The target is a DUF1963 domain-containing protein from Massilia, or possibly one domain of it, and the binder is a 114-residue nanobody.

Target sequence: MSKKLILSKECIDARLPRIGGGALLPQSVWPTAPDGTQLTLIASIPASFLNTHADFNLPENQYLSVFSYYSPSEYFLDNITYHGSAEELEWLRKGYTRVLMHSDQGSAHGAITIPAICIDIDKSENANADNFGGSKVAAPPTLLQNKALVLKDEKFAVQFYAADFPEPFKGIFGLSDAVGYLYIDENAPPGDGASDAGTFFIQVT

Starting nanobody: QVQLVESGGGLVQAGGSLRLSCAASGSVTSNNRRGWYRQAPGKQRELVAAIKGNGITYYADSVKGRFTLSRDNAKNTVYLQMNSLKPEDTAVYYCNVLVREKYWGQGTQVTVSS

A model of the two together, with the target as the first chain:
Amino acid sequence: MSKKLILSKECIDARLPRIGGGALLPQSVWPTAPDGTQLTLIASIPASFLNTHADFNLPENQYLSVFSYYSPSEYFLDNITYHGSAEELEWLRKGYTRVLMHSDQGSAHGAITIPAICIDIDKSENANADNFGGSKVAAPPTLLQNKALVLKDEKFAVQFYAADFPEPFKGIFGLSDAVGYLYIDENAPPGDGASDAGTFFIQVT
Amino acid sequence: QVQLVESGGGLVQAGGSLRLSCAASGSVTSNNRRGWYRQAPGKQRELVAAIKGNGITYYADSVKGRFTLSRDNAKNTVYLQMNSLKPEDTAVYYCNVLVREKYWGQGTQVTVSS
Repeated sequence: MSKKLILSKECIDARLPRIGGGALLPQSVWPTAPDGTQLTLIASIPASFLNTHADFNLPENQYLSVFSYYSPSEYFLDNITYHGSAEELEWLRKGYTRVLMHSDQGSAHGAITIPAICIDIDKSENANADNFGGSKVAAPPTLLQNKALVLKDEKFAVQFYAADFPEPFKGIFGLSDAVGYLYIDENAPPGDGASDAGTFFIQVT
Repeated sequence: QVQLVESGGGLVQAGGSLRLSCAASGSVTSNNRRGWYRQAPGKQRELVAAIKGNGITYYADSVKGRFTLSRDNAKNTVYLQMNSLKPEDTAVYYCNVLVREKYWGQGTQVTVSS
């Protein structure tokens, strides 16, 4: 059952679940897209957060660092969208998004840094978020397109509504009404940030 | 400023064909995603087909194999060739472009009689 997220408080402690900020990784491993552009950190999510709220059984003391291609000046949305076509997924996986699992290995920032905002669970009495289209954790996702997705051995974890990002990043996914989706390999072993532990992609209506 | 002009809709018997056209003007280039959406009465607008600046295409499962999207960059125009039409394809069809926001044509009616 999905749970709504609140994205409103500045997040000072880098180990808390958050959108934006820096990664708990060395600068030397900051991922780049095929064109050499540094990816932008979308979120840093402790594995314990997903274990608690999304019914995962991921290794303890790990973080999921979610990276996506972003340009403030050029059209980029086509590099990060996946609506169910195999060709879209193949393109995306050339490195336009990355989902890295790792321990706390340092501190780095990308050239473009989103202000860090803590990810909190909405504790309001409205329990049913299954049809909610905004930022939420746990299955089911609210997908914007009807075509079936082929994400082998990966489970939906979190979706992020672009307009929930702080100014000037409401266009972080190319459009302010776009939604980013995080899927995680349920069986991901402890990582060192070298290979992906999941898939992050955008849908638009 | 972006303007999109659709044409090619109409009434056709099931099994027939239509070709929709969408000419773009203004700040649209070959790098922008071009698409066709449709909206049947009482239903939400759905993505039917799209072509990205990198040439990758998308087709909804309900139309794959029957509809073909093509682009003529010299005319800044995209076409939707719709073959083997079914009554379920009856809708208003809108062309679309993504620049820094979504831009829409006025829509063209396609009606498929059984």

The site combines the target's helical residues Leu77, Asp78, Glu87, Glu88 and Trp91 with loop residues including Tyr75, His83, Lys147, Leu175, Asp177 and Thr205. Numbering is sequential along each chain, not by an antibody scheme. All structures and binding effects here are computed, and none is measured. Each step makes one mutation in the nanobody and is compared with the running best, initially the starting design.

## Step 1: Ile56 to Asn

Ile56 to Asn, in CDR2, is predicted to be severely damaging. Isoleucine rests against the target's Glu87 and Trp91, whereas the variant cannot be placed reliably on the target. A small polar amide is probably a poor substitute for hydrocarbon beside the tryptophan ring.

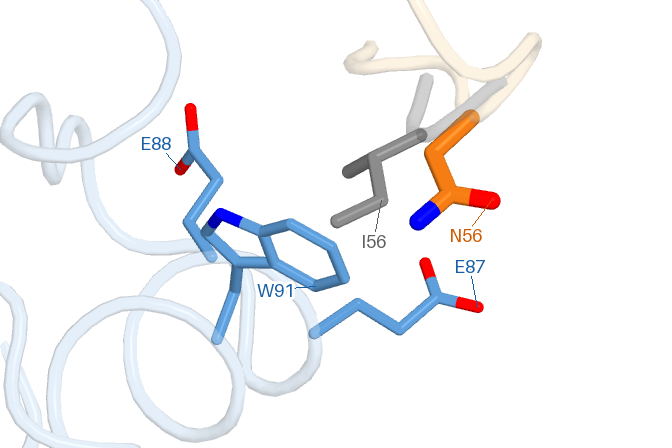
Ile56 to Asn, overlaid on the earlier pose near target Glu87, Glu88 and Trp91, with the old side chain gray, the new orange and target residues blue. Throughout, dashed lines are the polar contacts of just the one model drawn; the text follows the consensus of the predictions, so the two can differ.

## Step 2: Arg100 to Lys

Changing Arg100 to Lys in CDR3 is predicted to be advantageous. Both side chains are positive and only graze the target's Gly174 and Leu175, so the contacts do not explain the gain. The Lys100 variant becomes the running best.

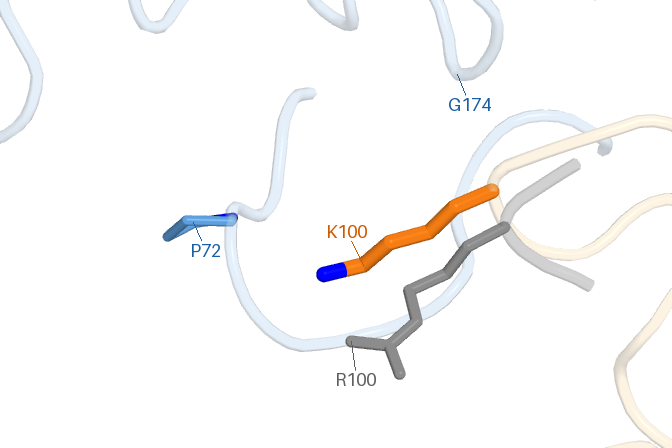
Arg100 to Lys, with target Pro72 and Gly174.

## Step 3: Tyr58 to Gly

For Tyr58 to Gly, in CDR2, the predicted effect is highly damaging. Tyrosine lies against the target's His83 and Lys147, and without it no dependable binding arrangement emerges. Glycine removes a broad aromatic surface and frees the backbone, either of which could be responsible.

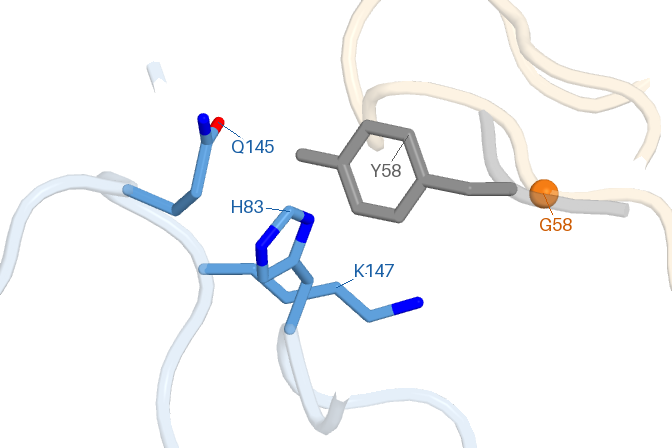
Tyr58 to Gly, with target His83, Gln145 and Lys147.

## Step 4: Asn54 to Arg

Asn54 to Arg, also in CDR2, is predicted to be very damaging. Arginine keeps asparagine's contact with the target's Trp91 and adds a hydrogen bond to its Asn79. The contacts leave the loss unexplained, but an extra hydrogen bond evidently does not guarantee a better design.

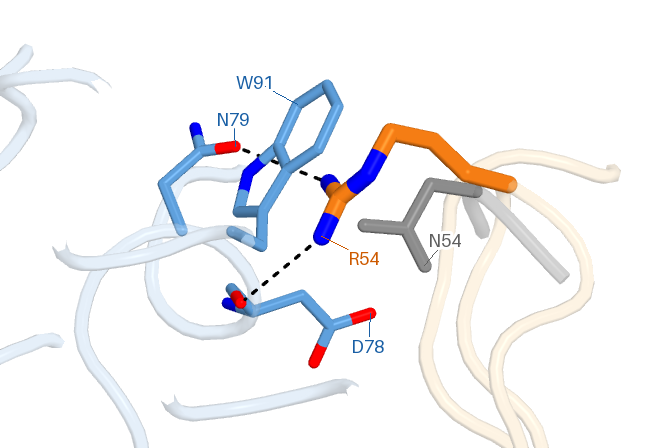
Asn54 to Arg, with target Asp78, Asn79 and Trp91.

## Step 5: Asn31 to His

In CDR1, Asn31 to His is predicted to be tolerated, with essentially no change. Either residue only brushes the target's Tyr75 and Asp78, which suggests a peripheral position with room for a ring. The running best keeps Asn31.

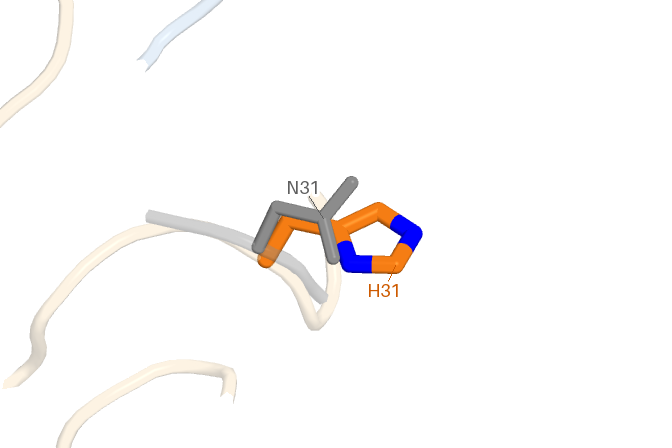
Asn31 to His, with no target residue near enough to draw.

## Step 6: Asn32 to Thr

Next door, Asn32 to Thr is predicted to be severely damaging. Asparagine has only marginal contact with the target's Tyr75 and Asp78, yet the variant finds no convincing position on the target. Such light contact cannot explain this; threonine's branched side chain may instead disturb the shape of CDR1.

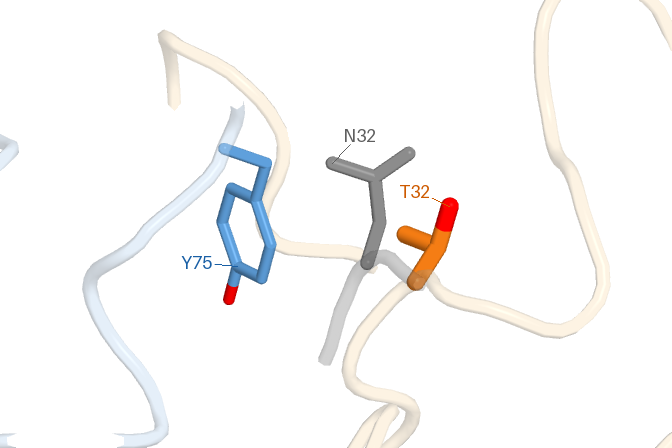
Asn32 to Thr, with target Tyr75.

## Step 7: Ile56 to Phe

A strongly damaging effect is predicted for Ile56 to Phe. The ring still meets the target's Glu87 and Trp91, but the nanobody's Lys52 loses its hydrogen bond to the backbone of target Thr81, and Asn54 comes away from Trp91. Hydrophobicity alone seems insufficient, as the larger ring may displace the rest of CDR2.

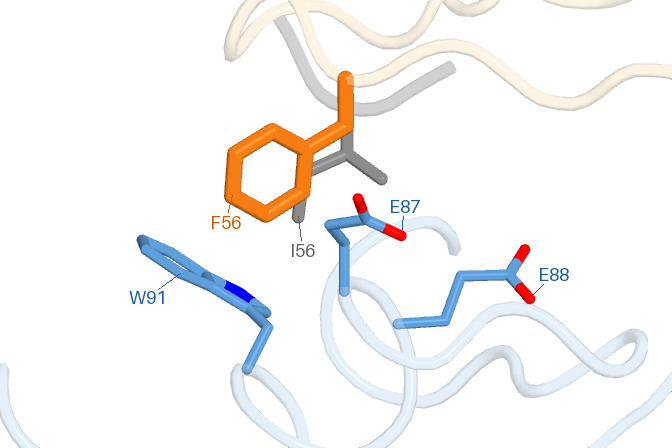
Ile56 to Phe, with target Glu87, Glu88 and Trp91.

## Step 8: Val99 to Ala

Val99 to Ala, in CDR3, is predicted to be highly advantageous. Valine skims the target's Tyr75 and Gly174; alanine does the same and also brushes Leu175. That small difference hardly explains the gain, though a smaller side chain may let the loop settle more comfortably. The running best now carries Ala99 and Lys100.

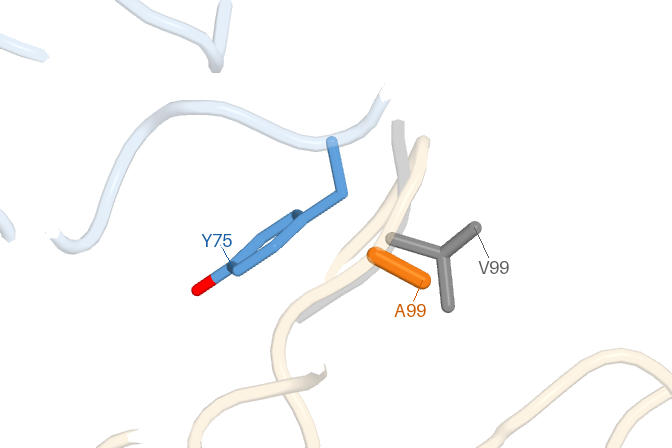
Val99 to Ala, with target Tyr75.

## Step 9: Thr57 to Ile

The CDR2 mutation Thr57 to Ile is predicted to be damaging. Threonine lightly touches the target's Ser85, while isoleucine has no consistent partner. Elsewhere, the nanobody's Leu98 gains contact with target Leu175, but Lys52 loses its hydrogen bond to the backbone of target Asp78. The cost may therefore be indirect, through a shift in CDR2.

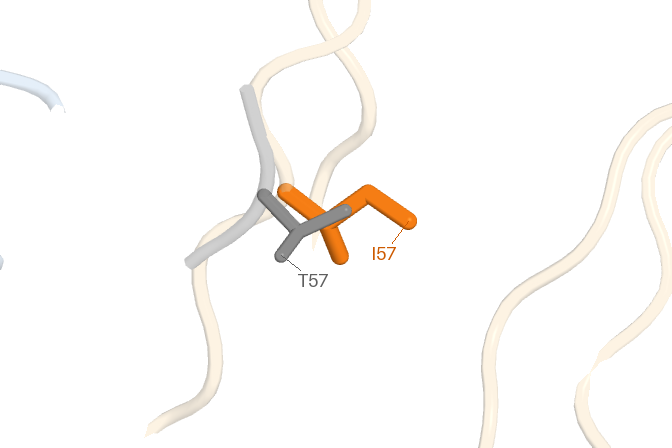
Thr57 to Ile, with no target residue within drawing range.

## Step 10: Arg33 to Glu

Replacing Arg33 with Glu in CDR1 is predicted to be severely damaging. Arginine lies against the target's Asp78, and its backbone hydrogen-bonds to target Tyr75. Glutamate preserves that bond but trades the packing for a negative charge near Asp78, where repulsion probably adds to the loss.

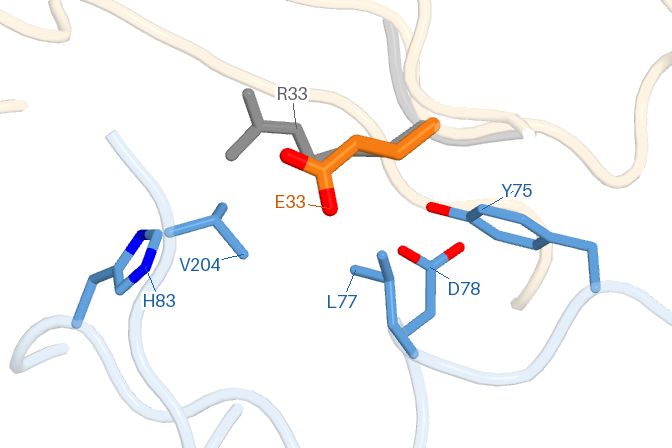
Arg33 to Glu, with target Tyr75, Leu77, Asp78, His83 and Val204.

## Step 11: Arg33 to Lys

Arg33 to Lys is likewise predicted to be very damaging. The backbone hydrogen bond and close packing give way to glancing contacts with the target's Tyr75, Asp78, His83 and Val204. Positive charge is thus not enough. Both replacements lose the packing against Asp78, suggesting that arginine's reach and flat guanidinium group matter.

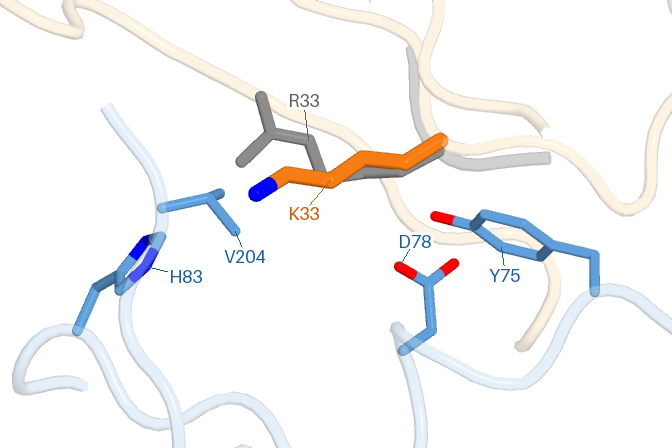
Arg33 to Lys, with target Tyr75, Asp78, His83 and Val204.

## Step 12: Leu98 to Phe

In CDR3, Leu98 to Phe is predicted to be strongly damaging. Leucine nestles against the target's Tyr75 and Leu77, and phenylalanine extends this contact to Leu175 and Val204. However, the nanobody's Arg33 no longer rests against target Asp78. The ring may overfill this hydrophobic patch at the expense of the surrounding fit.

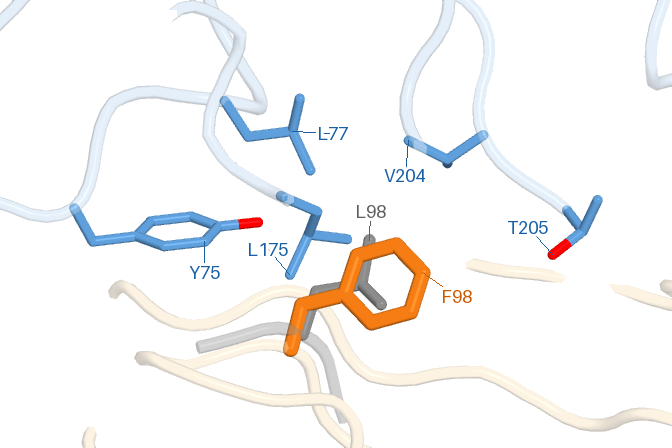
Leu98 to Phe, with target Tyr75, Leu77, Leu175, Val204 and Thr205.

## Step 13: Thr29 to Ser

Thr29 to Ser, in CDR1, is predicted to be tolerated. Neither residue makes lasting contact with the target, so removing a methyl group understandably has little effect. The running best is unchanged.

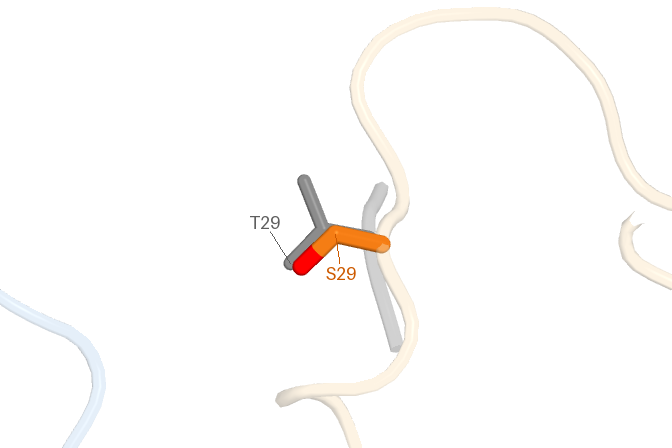
Thr29 to Ser, with no target residue close enough to show.

## Step 14: Tyr59 to Glu

The prediction for Tyr59 to Glu, in CDR2, is neutral. Both residues merely graze the target's Lys147, and the new negative charge forms no salt bridge with it. The nanobody's Arg33 also loses its packing against target Asp78, so that loss need not be costly by itself. Tyr59 is retained.

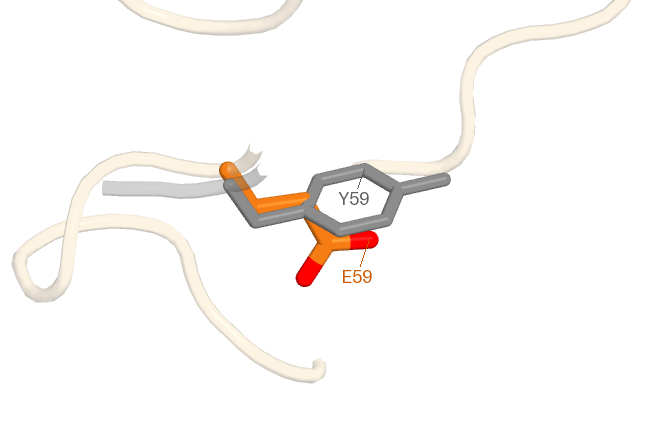
Tyr59 to Glu, with no target residue near enough to appear.

## Step 15: Lys102 to Tyr

Lys102 to Tyr, in CDR3, is predicted to be highly damaging. Lysine lies along the target's Leu175, forms a salt bridge with Asp177 and hydrogen-bonds to Thr205. Tyrosine keeps the Leu175 contact and bonds to both the side chain and backbone of Thr205, while the nanobody's Leu98 also reaches Leu175. These additions apparently cannot replace the salt bridge.

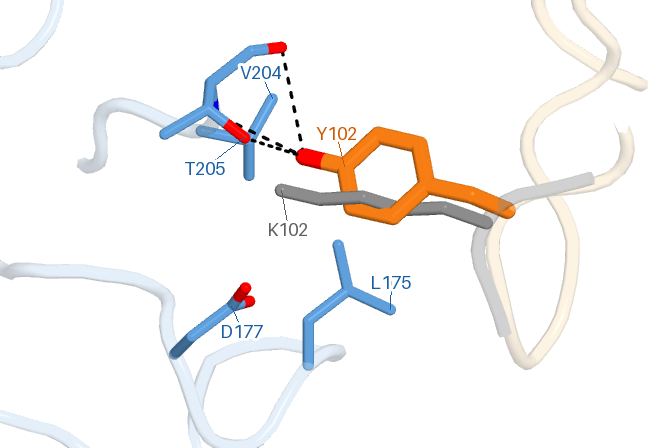
Lys102 to Tyr, with target Leu175, Asp177, Val204 and Thr205.

## Step 16: Ile56 to Arg

For Ile56 to Arg, the prediction is severely damaging. In the running best, isoleucine sits against the target's Glu87, Glu88 and Trp91. Although the glutamates might seem to invite a positive charge, the variant has no reliable placement. Taken with Asn and Phe, this suggests a need for compact, aliphatic packing.

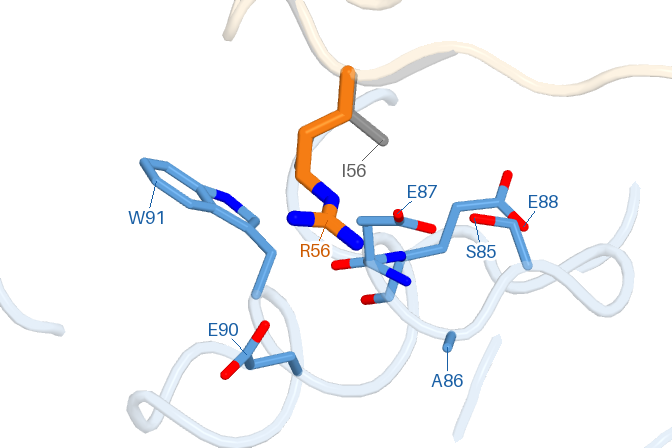
Arg in place of Ile56, overlaid on the earlier pose, with target residues including Glu87, Glu88, Glu90 and Trp91.

## Step 17: Asn54 to Arg

Asn54 to Arg, now made with Ala99 present, is again predicted to be very damaging. As before, contact with the target's Trp91 survives and a hydrogen bond to its Asn79 appears. The contacts still offer no explanation, though a long, charged side chain may suit this part of CDR2 poorly.

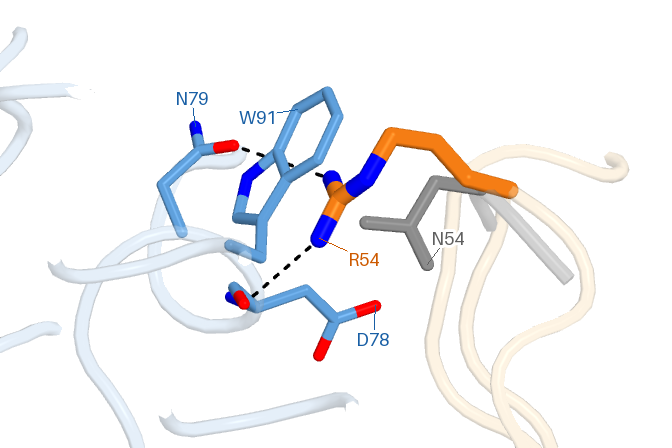
Asn54 to Arg, beside target Asp78, Asn79 and Trp91.

## Step 18: Lys102 to Val

Lys102 to Val is predicted to be strongly damaging. Valine retains contact with the target's Leu175 but loses the bonds to Asp177 and Thr205, and the nanobody's Arg33 slips from target Asp78. Both tyrosine and valine give up the salt bridge, making it the likeliest common cause.

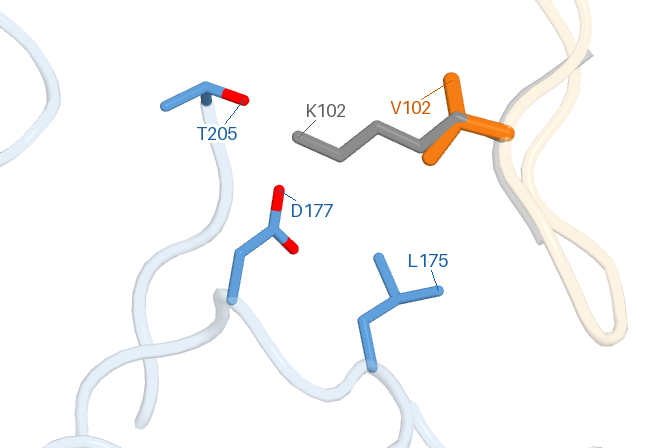
Lys102 to Val, with target Leu175, Asp177 and Thr205.

## What the target wants

The best design carries Val99 to Ala and Arg100 to Lys. It is predicted to be far better than the start, with a confidently modelled interface.

Final nanobody: QVQLVESGGGLVQAGGSLRLSCAASGSVTSNNRRGWYRQAPGKQRELVAAIKGNGITYYADSVKGRFTLSRDNAKNTVYLQMNSLKPEDTAVYYCNVLAKEKYWGQGTQVTVSS

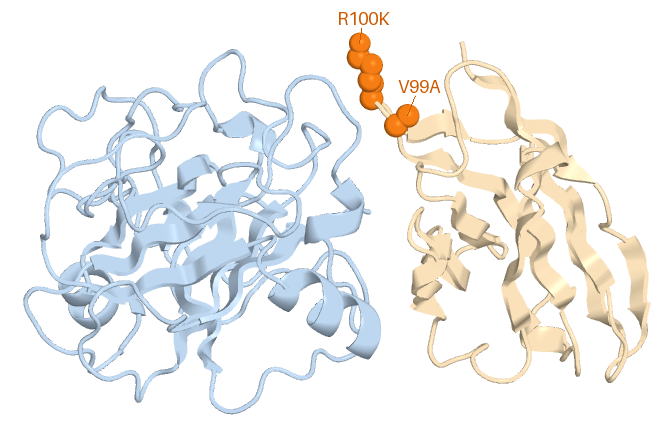
The final complex, with the target pale blue, the nanobody pale orange and the mutated side chains as orange spheres.

The predictions favor specific positive residues facing the target's acids: Arg33 against Asp78, and Lys102 paired with Asp177. They favor medium-sized aliphatic residues in the hydrophobic contacts, with Ile56 against target Trp91 and Leu98 against target Tyr75 and Leu77. The nanobody's Tyr58 supplies a broad ring against target His83 and Lys147, and its small polar residues Asn32, Asn54 and Thr57 are best kept.

Other modelled contacts go untested by mutation. The nanobody's Lys52 and Asp61 form salt bridges with target Glu88 and Lys147, respectively, while its Gly53 and Tyr37 hydrogen-bond to target Asp78 and Thr205.

The predicted gains come at the edge of the interface, from a small residue at nanobody position 99 and lysine at 100, while positions 29, 31 and 59 accept the changes tried. The predictions argue against aromatic rings at 56 or 98, arginine at 54 or 56, glutamate or lysine at 33, and an uncharged residue at 102. On this target, preserving the existing fit appears to matter more than adding contacts.